# An antibody Fv against TrpR YerC/YecD

## The starting design and its pose

The starting design is an antibody Fv that sits across helices and adjoining loops of its target, the bacterial protein TrpR YerC/YecD. All structures and binding outcomes described here are computed predictions, and none comes from an assay.

Target sequence: MFEPKIRNEQTDLLMEAMQKLQSAEDAYRFFEDICTIAEVKSMAQRIEVARLLRAGVTYQEIAKETGASSATISRVNRALLYGADGYRRVLDALESTEE

Starting design: VH: QVQLVQSGAEVKKPGASVKVSCKGSGYDFTRGVIHWVRQAPGQRLEWIGEIQPDDGKTKYNQKFKGRVTLTVDISASTAYMELSSLRSEDTAVYYCARGGEKDKRIIEIWGQGTLVTVSS VL: DVVMTQSPLSLPVTPGEPASISCRSSQSLLSRTGIIRLNWYLQKPGQSPQLLIYGASNRASGVPDRFSGSGSGTDFTLKISRVEAEDVGVYYCMQSLRAPPTFGQGTKVEIK

Computed backbone of the complex, before any changes:
């Protein structure tokens, strides 16, 4: 069973709220309210880095395409390989073939 | 170092069931989707389904729906495929395989295969 | 289901010469995350399949440089620049974009 390292009363509420998002519009509304522009850009950059790492793109090209630092790229790669398995699960699901 | 080792060959009568095991070693078994694929004599490889070990979620090829069950025993680092109501056309070599650590759709490490023969 | 069609189905080769195998899919294999969902496998005599190429053009770990993959959309090619004796076996393309993943008929490469 997965044991979240970041779990507490407040993060439980946040994760419950995330489960109520039913559309892209819902997600945009919520993220625009709770995040700064910089925070959204950082998260968007990290998911793009993960996507490109999965596609076999080199660190040099990822940095060029996304503007991410080598430290950011390395951190995302470590999360892909050794983290909580969150990137893989989400990216696999984005390609669902059951439609 | 990463290995998937499957159970031995089986001979079954039509209408029976078979359960093939697939033991993983050399990696964290909870990471990486386990796929099952078969190959009948003279025919293409055919995907049966997949299971995500840490939560037990499955997807099945519609062709086998209702006849196949995929399960996992995490403590034994072992996946299982059970196929019921066997017919002669189910005679095949059955493979387990692991999806990539970053991407389940890259089926990269294969077990040695298990021959299942269905004959009257 | 996505239909995968290989040609040729049999490919006798002389060691040291190049080989080329074609694979066509009944629909585009480009995923929404930008990955072309076309893999190549080799099944040597008496062995299980082994991954050669993923994403149409990326060599798997440990696969020699003489293997290369290319293509986009629905047309894909596997090339072996210089065939070696250990390259004999059946080559399969596989799509993993649409459930169920499906394989081509196989191309048997053998020494003539």
């Amino acid at each position: 069973m997965f044991e979240p390292k970041i779990r507490n009363e407040q993060t439980d509420l946040l994760m419950e709220a995330m489960q109520k998002l039913q559309s892209a519009e819902d997600a945009y509304r919520f993220f625009e309210d709770i995040c700064t522009i910089a925070e959204v850009k950082s998260m968007a950059q990290r998911i793009e880095v993960a996507r490109l790492l999965r596609a076999g793109v080199t660190y040099q090209e990822i940095a060029k395409e996304t503007g991410a630092s080598s430290a950011t790229i390395s951190r995302v790669n470590r999360a892909l390989l050794y983290g909580a398995d969150g990137y893989r699960r989400v990216l696999d699901a984005l390609e669902s073939t059951e439609e | 170092q990463v290995q998937l080792v499957q159970s031995g060959a089986e001979v079954k009568k039509p209408g029976a069931s078979v359960k093939v095991s697939c033991k993983g070693s050399g990696y964290d078994f909870t990471r990486g989707v386990i796929h099952w694929v078969r190959q009948a004599p003279g025919q293409r490889l055919e995907w049966i389904g997949e299971i995500q070990p840490d939560d037990g979620k499955t997807k099945y090829n519609q062709k086998f729906k209702g006849r196949v069950t995929l399960t996992v025993d995490i403590s034994a680092s072992t996946a299982y495929m059970e196929l019921s109501s066997l017919r002669s056309e189910d005679t095949a070599v059955y493979y387990c395989a692991r999806g990539g650590e970053k991407d389940k759709r890259i089926i990269e490490i294969w077990g040695q295969g298990t021959l299942v023969t269905v004959s009257s | 289901d996505v239909v995968m069609t290989q040609s040729p189905l049999s490919l006798p080769v002389t060691p040291g010469e190049p080989a080329s195998i074609s694979c066509r899919s009944s629909q585009s294999l480009l995923s929404r995350t930008g990955i072309i969902r076309l893999n190549w496998y080799l099944q040597k005599p008496g062995q299980s399949p082994q991954l050669l190429i993923y994403g149409a053009s990326n060599r798997a770990s440990g696969v020699p440089d003489r293997f290369s993959g290319s293509g986009s959309g629905t047309d894909f090619t596997l090339k072996i620049s210089r065939v070696e004796a250990e390259d004999v076996g059946v080559y399969y393309c596989m799509q993993s974009l649409r459930a169920p993943p499906t394989f081509g008929q196989g191309t048997k490469v053998e020494i003539k």

Binder residues are marked HC (heavy chain) or LC (light chain), and unmarked residues belong to the target. Numbering runs sequentially along each chain and follows no antibody scheme.

CDR-H1 meets the stretch from Leu80 to Asp85, while CDR-H2 faces the basic pair Arg88 and Arg89. CDR-H3 spans the site, reaching Arg54, Asn77, Leu80, Leu81, Asp92 and Glu95. CDR-L1 gathers around Glu95 and rests against Arg51, Arg54 and Ala55. Each variant is built from and compared with the template, the best design so far, which is initially this Fv.

## CDR-H2 and the arginine pair

The first variant combines HC Asp54 to Trp with LC Ile35 to Leu. The aspartate forms a salt bridge with Arg89 close to Asp85, and the isoleucine lies against Arg54 and Ala55. The pair is predicted to be severely damaging, and no reliable pose emerges. Trading a charge pair for a bulky ring is a plausible cause, although the leucine may contribute.

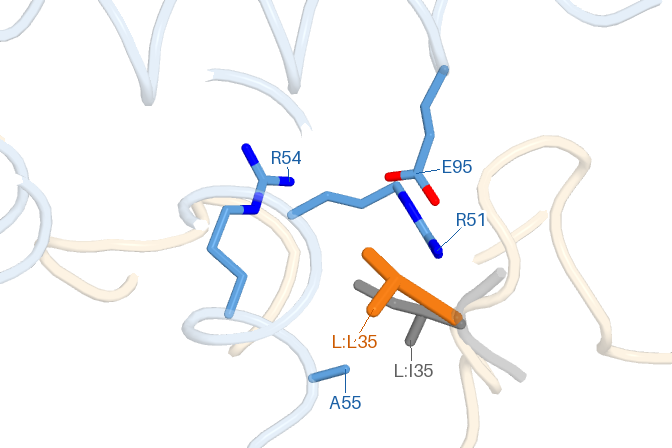
LC Ile35 to Leu beside Arg51, Arg54, Ala55 and Glu95, with the old side chain gray, the new one orange and target residues blue. Only one of the repeated predictions is pictured each time, with dashes for its possible hydrogen bonds; some don't hold up in repeat predictions, and the text doesn't count them.

Next come HC Gln52 to Asp, replacing a hydrogen-bond partner of Arg88, and LC Arg98 to Lys, at a position grazing Thr97. The edits are predicted to be tolerated, without gain, so the template stays. HC Asp52 pairs with Arg89 and the lysine remains peripheral, suggesting that one useful polar contact has simply replaced another.

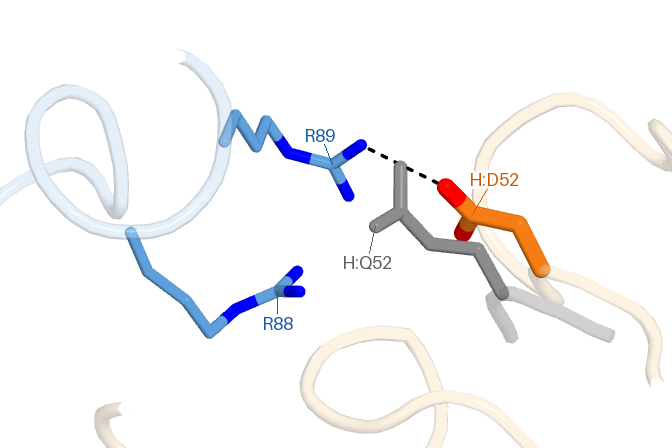
HC Gln52 to Asp with Arg88 and Arg89.

Another variant joins HC Val33 to Gly, HC Asp54 to Asn and LC Arg98 to Phe. The original residues respectively brush Arg88, pair with Arg89 and skim Thr97. This is a far poorer predicted binder, with no dependable placement. Lost charge or a loosened CDR-H1 could be responsible, but the edits cannot be separated.

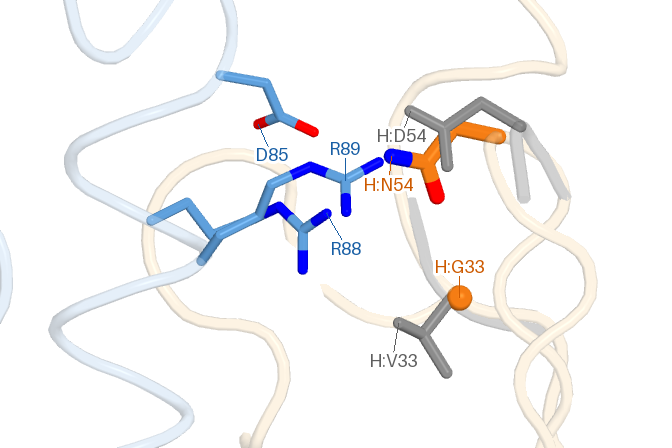
HC Asp54 to Asn and HC Val33 to Gly, overlaid on the template's pose near Asp85, Arg88 and Arg89.

HC Gln52 to Glu is then paired with LC Arg98 to Lys, again altering the hydrogen bond to Arg88 and the faint contact with Thr97. The combination is predicted to be advantageous and becomes the template. HC Glu52 forms salt bridges with both Arg88 and Arg89, despite lying near Asp85 and Asp92. Because the HC Asp52 variant carries the same lysine, the difference probably reflects glutamate's longer reach.

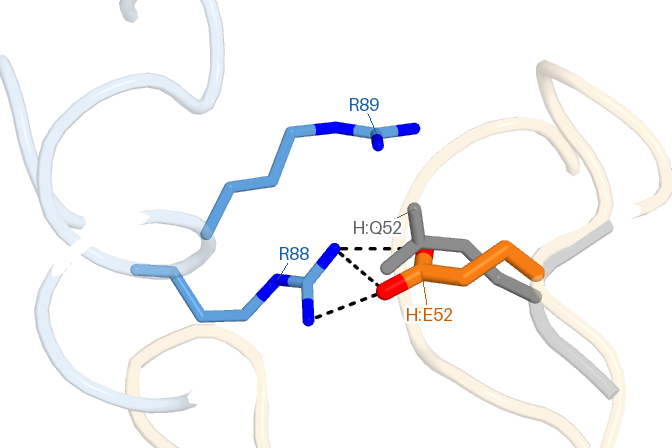
HC Gln52 to Glu with Arg88 and Arg89.

## CDR-H1 and CDR-H3, from Leu80 to Asp92

HC Arg31 to Lys, HC Gly100 to Arg and HC Lys104 to Pro are introduced together. HC Arg31 hydrogen-bonds to the backbone of Leu80, Leu81 and Gly83 and pairs with Asp85. HC Gly100 lightly meets Arg88, and HC Lys104 rests on Asp92, bonding to it through its own backbone. The set is predicted to be highly damaging and yields no trustworthy pose. Proline cannot donate a backbone hydrogen bond, and an arginine near Arg88 may be repelled.

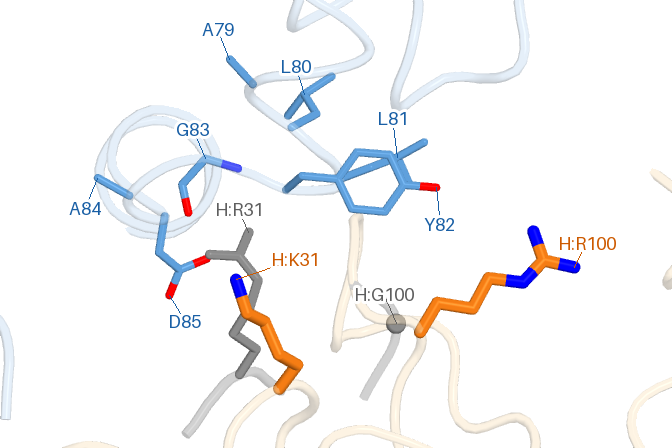
HC Arg31 to Lys and HC Gly100 to Arg beside the segment from Ala79 to Asp85.

The following variant has only HC Arg31 to Lys and HC Lys104 to Pro, affecting the same contacts around Gly83 and at Asp92. It too is a much poorer predicted binder without a settled pose. HC Arg100 is therefore not needed for the loss.

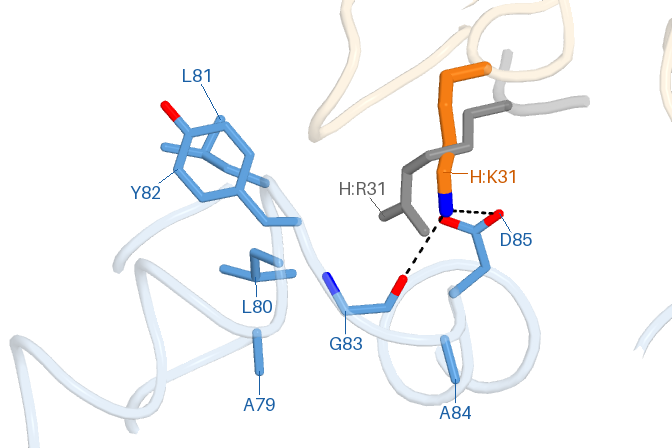
HC Arg31 to Lys with Leu80, Leu81, Gly83 and Asp85.

HC Arg31 to Lys next accompanies HC Asp55 to Gln, which replaces a salt-bridge partner of Arg89. The result is a poorer predicted binder, though less drastically so. HC Lys31 still touches Asp85 but bonds only to the Gly83 backbone, and HC Gln55 makes no lasting contact. Either loss could matter, while the milder outcome points to proline in the preceding variants.

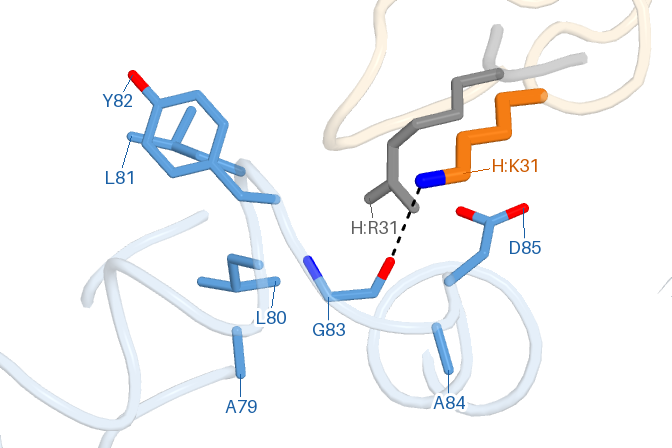
HC Arg31 to Lys against the target from Ala79 to Asp85.

HC Arg31 to Lys is also combined with HC Glu101 to Met, where the glutamate lies against Leu81. This variant is a better predicted binder, and both edits pass into the template. HC Lys31 keeps the Gly83 bond, HC Met101 only brushes Leu80, Leu81 and Arg88, and HC Glu52 no longer sits close to Asp85. These sparse contacts hardly explain the gain, although removing a charge beside leucines may help. The lysine is evidently compatible with improvement, which casts suspicion on HC Gln55 in the previous variant.

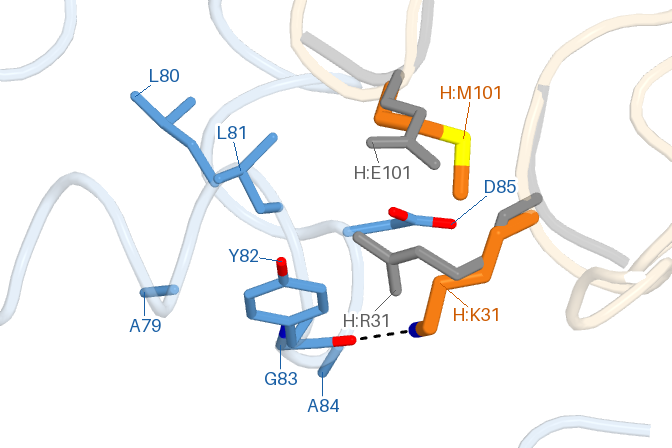
HC Arg31 to Lys and HC Glu101 to Met near Leu80, Leu81, Gly83 and Asp85.

## CDR-H2 and the target's termini

HC Asp54 to Ser comes with HC Gly56 to Ser. In this template the aspartate merely grazes Met1 and Phe2, and the glycine has no stable partner. Predicted binding is essentially unchanged, and neither edit is kept. HC Ser54 hydrogen-bonds to Arg89, while HC Glu52 exchanges proximity to Asp92 for proximity to Asp85. A small polar residue seems sufficient at HC position 54 in this setting.

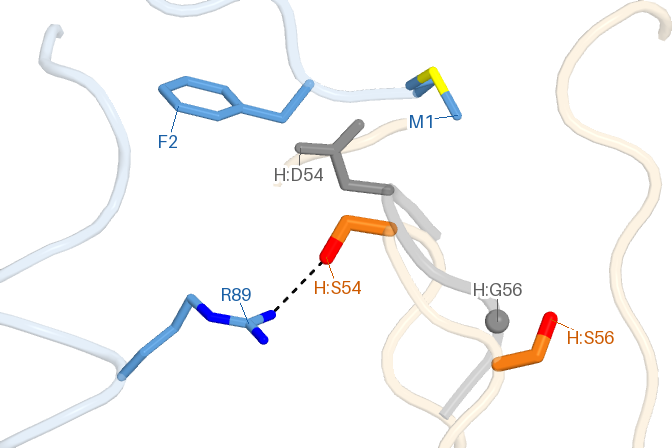
HC Asp54 to Ser and HC Gly56 to Ser with Met1, Phe2 and Arg89.

HC Gly56 to Ser recurs with HC Lys59 to Arg, where the lysine just reaches Ser96. The pair is predicted to be tolerated but is not adopted. HC Arg59 and HC Arg105 both form salt bridges with Glu99, but the latter gives up its bridge to Glu95, perhaps cancelling the benefit.

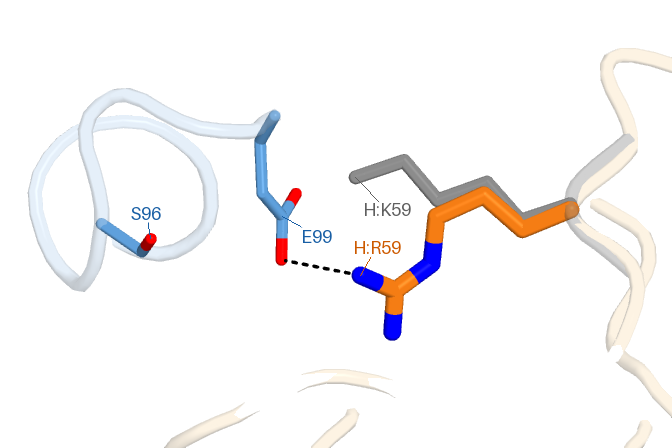
HC Lys59 to Arg with Ser96 and Glu99.

## CDR-L1 and the heavy-chain flank

HC Thr30 to Val alters a marginal contact with Asp85, while LC Ser31 to Pro, in the same variant, replaces a hydrogen-bond partner of Glu95. Together they are predicted to be damaging. The proline touches Glu95 without bonding to it, LC Thr33 stops packing against Glu95, and LC Ile35 loses Arg54. New contacts with Glu98 and Glu99 apparently cannot offset this loosening of CDR-L1.

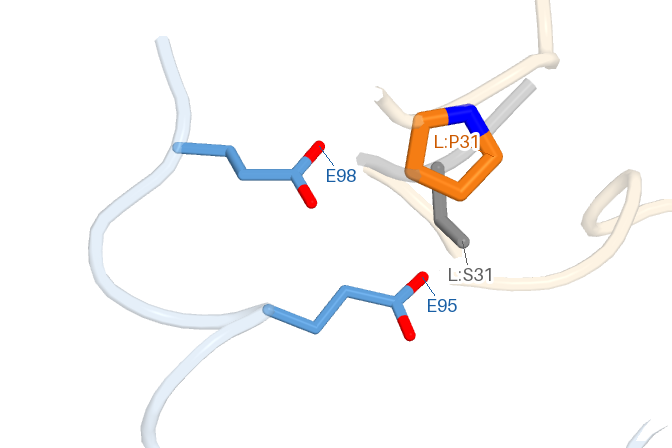
LC Ser31 to Pro with Glu95 and Glu98.

HC Asp55 to Glu and LC Ile35 to Val change, respectively, a partner of Arg89 and the side chain covering Arg54 and Ala55. A poorer predicted binder results. The glutamate preserves the salt bridge, but the valine reaches only Ala55. Lost packing against Arg54 is the likelier cause, although HC Glu52 also comes near Asp85 again.

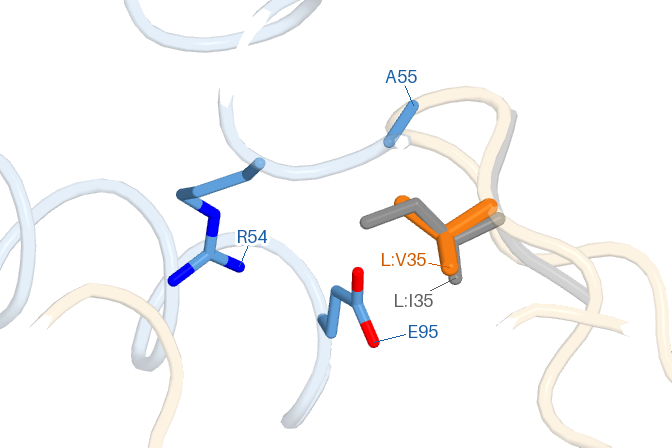
LC Ile35 to Val with Arg54, Ala55 and Glu95.

HC Lys59 to Glu and LC Arg32 to Gln replace residues in glancing contact with Ser96 and Leu94, respectively. Their predicted effect is neutral, leaving the template as it is. The glutamate finds no consistent partner and the glutamine skims Leu94 and Glu95, so neither original positive charge appears essential.

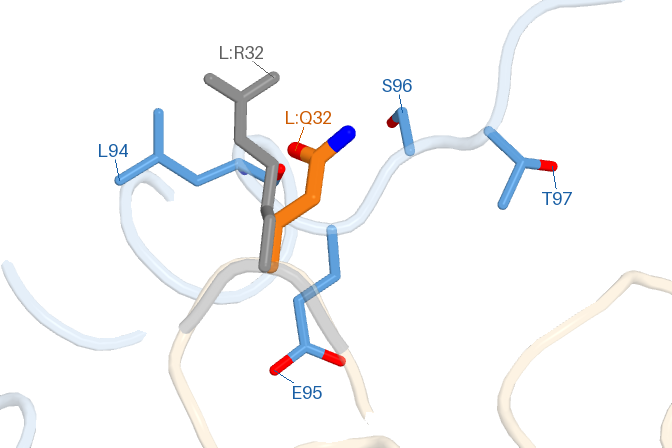
LC Arg32 to Gln beside the stretch from Leu94 to Thr97.

## The charged network around Arg54, Arg89 and Asp92

HC Glu52 to Gln reverts the residue bridging Arg88 and Arg89, and HC Asp54 to Glu lengthens the one near Met1 and Phe2. This combination is predicted to be damaging. HC Gln52 hydrogen-bonds to Arg88 and leans on Arg89, HC Glu54 approaches the like-charged Asp85, and HC Arg105 loses its salt bridge to Glu95. The result supports a role for negative charge at HC position 52, without isolating it.

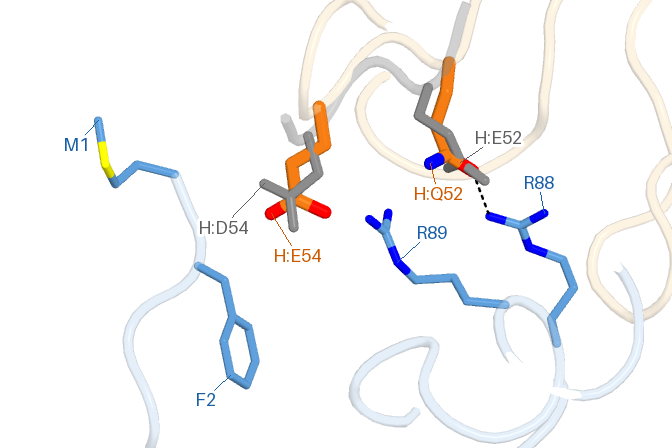
HC Glu52 to Gln and HC Asp54 to Glu with Met1, Phe2, Arg88 and Arg89.

A further variant carries HC Lys104 to Gly, LC Ile35 to Lys and LC Asn58 to Thr. The outgoing residues respectively hold Asp92, cover Arg54 and Ala55, and hydrogen-bond to the Ala55 backbone. The predicted damage is large, and the Fv cannot be placed with confidence. A more flexible CDR-H3, a positive charge beside Arg54 and a lost hydrogen bond are all possible causes.

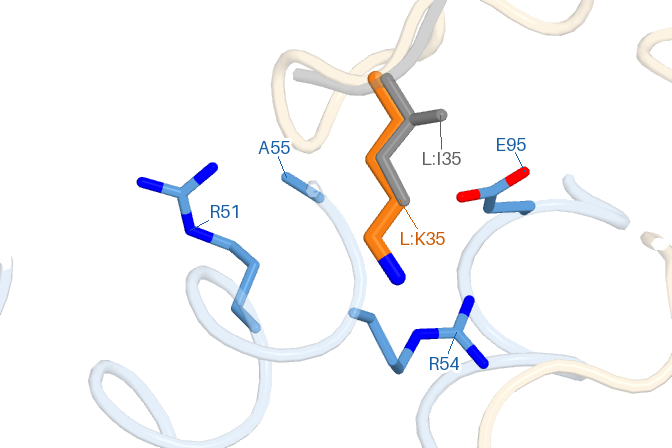
LC Ile35 to Lys, overlaid on the template's pose near Arg51, Arg54, Ala55 and Glu95.

HC Glu52 to Lys and HC Lys104 to Asp reverse the charges facing the arginine pair and Asp92. The variant is a far poorer predicted binder. HC Lys52 confronts Arg89, while HC Asp104 pairs with Arg88 and HC Arg105 with Asp92. HC Lys102 loses its backbone bond to Arg54, and HC Asp103 its packing there. Repulsion and a displaced CDR-H3 probably outweigh the new salt bridges.

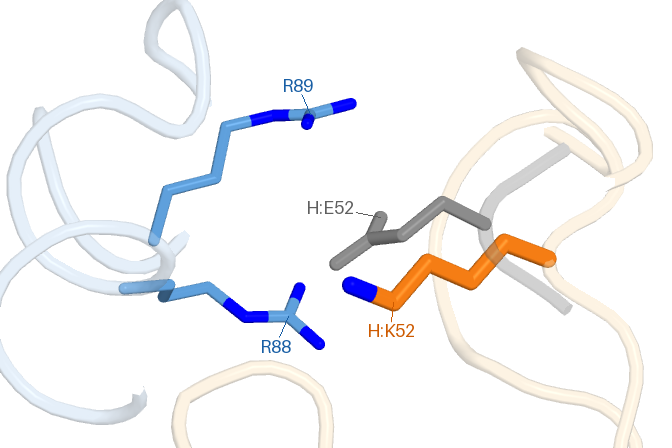
HC Glu52 to Lys with Arg88 and Arg89.

HC Lys59 to Arg is combined with LC Arg37 to Lys and LC Pro101 to Tyr. In the template, HC Lys59 grazes Ser96, LC Arg37 pairs with Glu95 close to Arg54, and LC Pro101 has no regular target contact. The set is predicted to be advantageous and is carried forward. HC Arg59 lies against Glu99 in a salt bridge, and LC Lys37 adds packing to its bridge with Glu95, while the tyrosine finds no steady partner. Since HC Arg59 brings no gain alongside HC Ser56, the light-chain edits may matter, perhaps by letting HC Arg105 keep its bridge to Glu95.

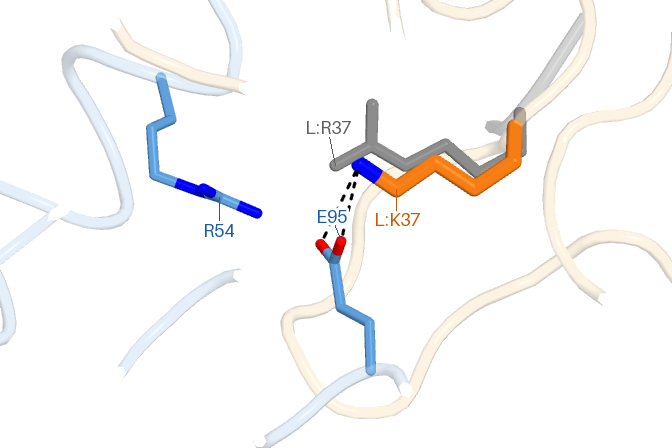
LC Arg37 to Lys with Arg54 and Glu95.

## The resulting interface

This last variant is the best design overall: VH: QVQLVQSGAEVKKPGASVKVSCKGSGYDFTKGVIHWVRQAPGQRLEWIGEIEPDDGKTRYNQKFKGRVTLTVDISASTAYMELSSLRSEDTAVYYCARGGMKDKRIIEIWGQGTLVTVSS VL: DVVMTQSPLSLPVTPGEPASISCRSSQSLLSRTGIIKLNWYLQKPGQSPQLLIYGASNRASGVPDRFSGSGSGTDFTLKISRVEAEDVGVYYCMQSLKAPYTFGQGTKVEIK

It differs from the start by HC Lys31, HC Glu52, HC Arg59, HC Met101, LC Lys37, LC Lys98 and LC Tyr101. It is a far better predicted binder than the starting Fv, although its interface is modelled with only moderate confidence.

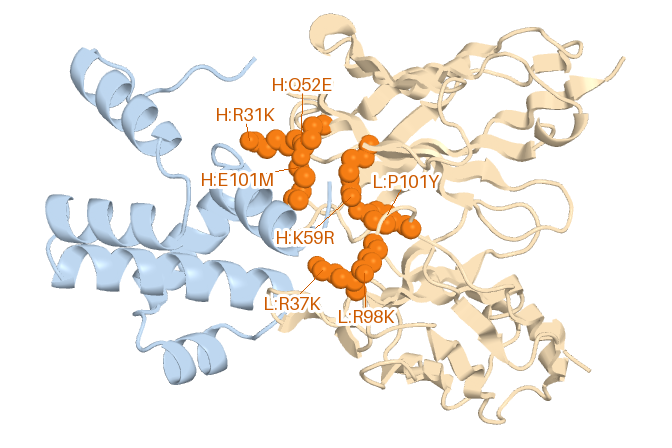
The whole final complex, with the target pale blue, the binder pale orange and side chains that differ from the start as orange spheres.

The predictions favor a binder that matches the target's charges patch by patch. Arg88 and Arg89 are best met by a glutamate at HC position 52, long enough to reach both, supported by HC Asp55. Glu95 suits small hydrogen-bonding residues, LC Ser31 and LC Thr33, together with the basic LC Lys37 and HC Arg105, and HC Arg59 extends this pairing to Glu99. Around Arg54, the preferred designs retain the aliphatic LC Ile35, as well as HC Lys102 and HC Asp103, whose importance is inferred from contacts alone. HC Lys104 holds Asp92, and HC Lys31 with a nonpolar HC Met101 suits the region from Leu80 to Asp85.

The predictions disfavor positive charge facing the arginine pair, neutral replacements for HC Glu52 or HC Asp55, and proline where a hydrogen bond is needed. Every variant replacing HC Lys104 or LC Ile35 is a poorer predicted binder, although each also carries other edits. HC position 54 accepts serine once HC Glu52 is present, whereas variants with tryptophan, asparagine or glutamate there fare worse. There is more room for modest substitutions at the periphery, at HC position 56 and LC positions 32 and 98.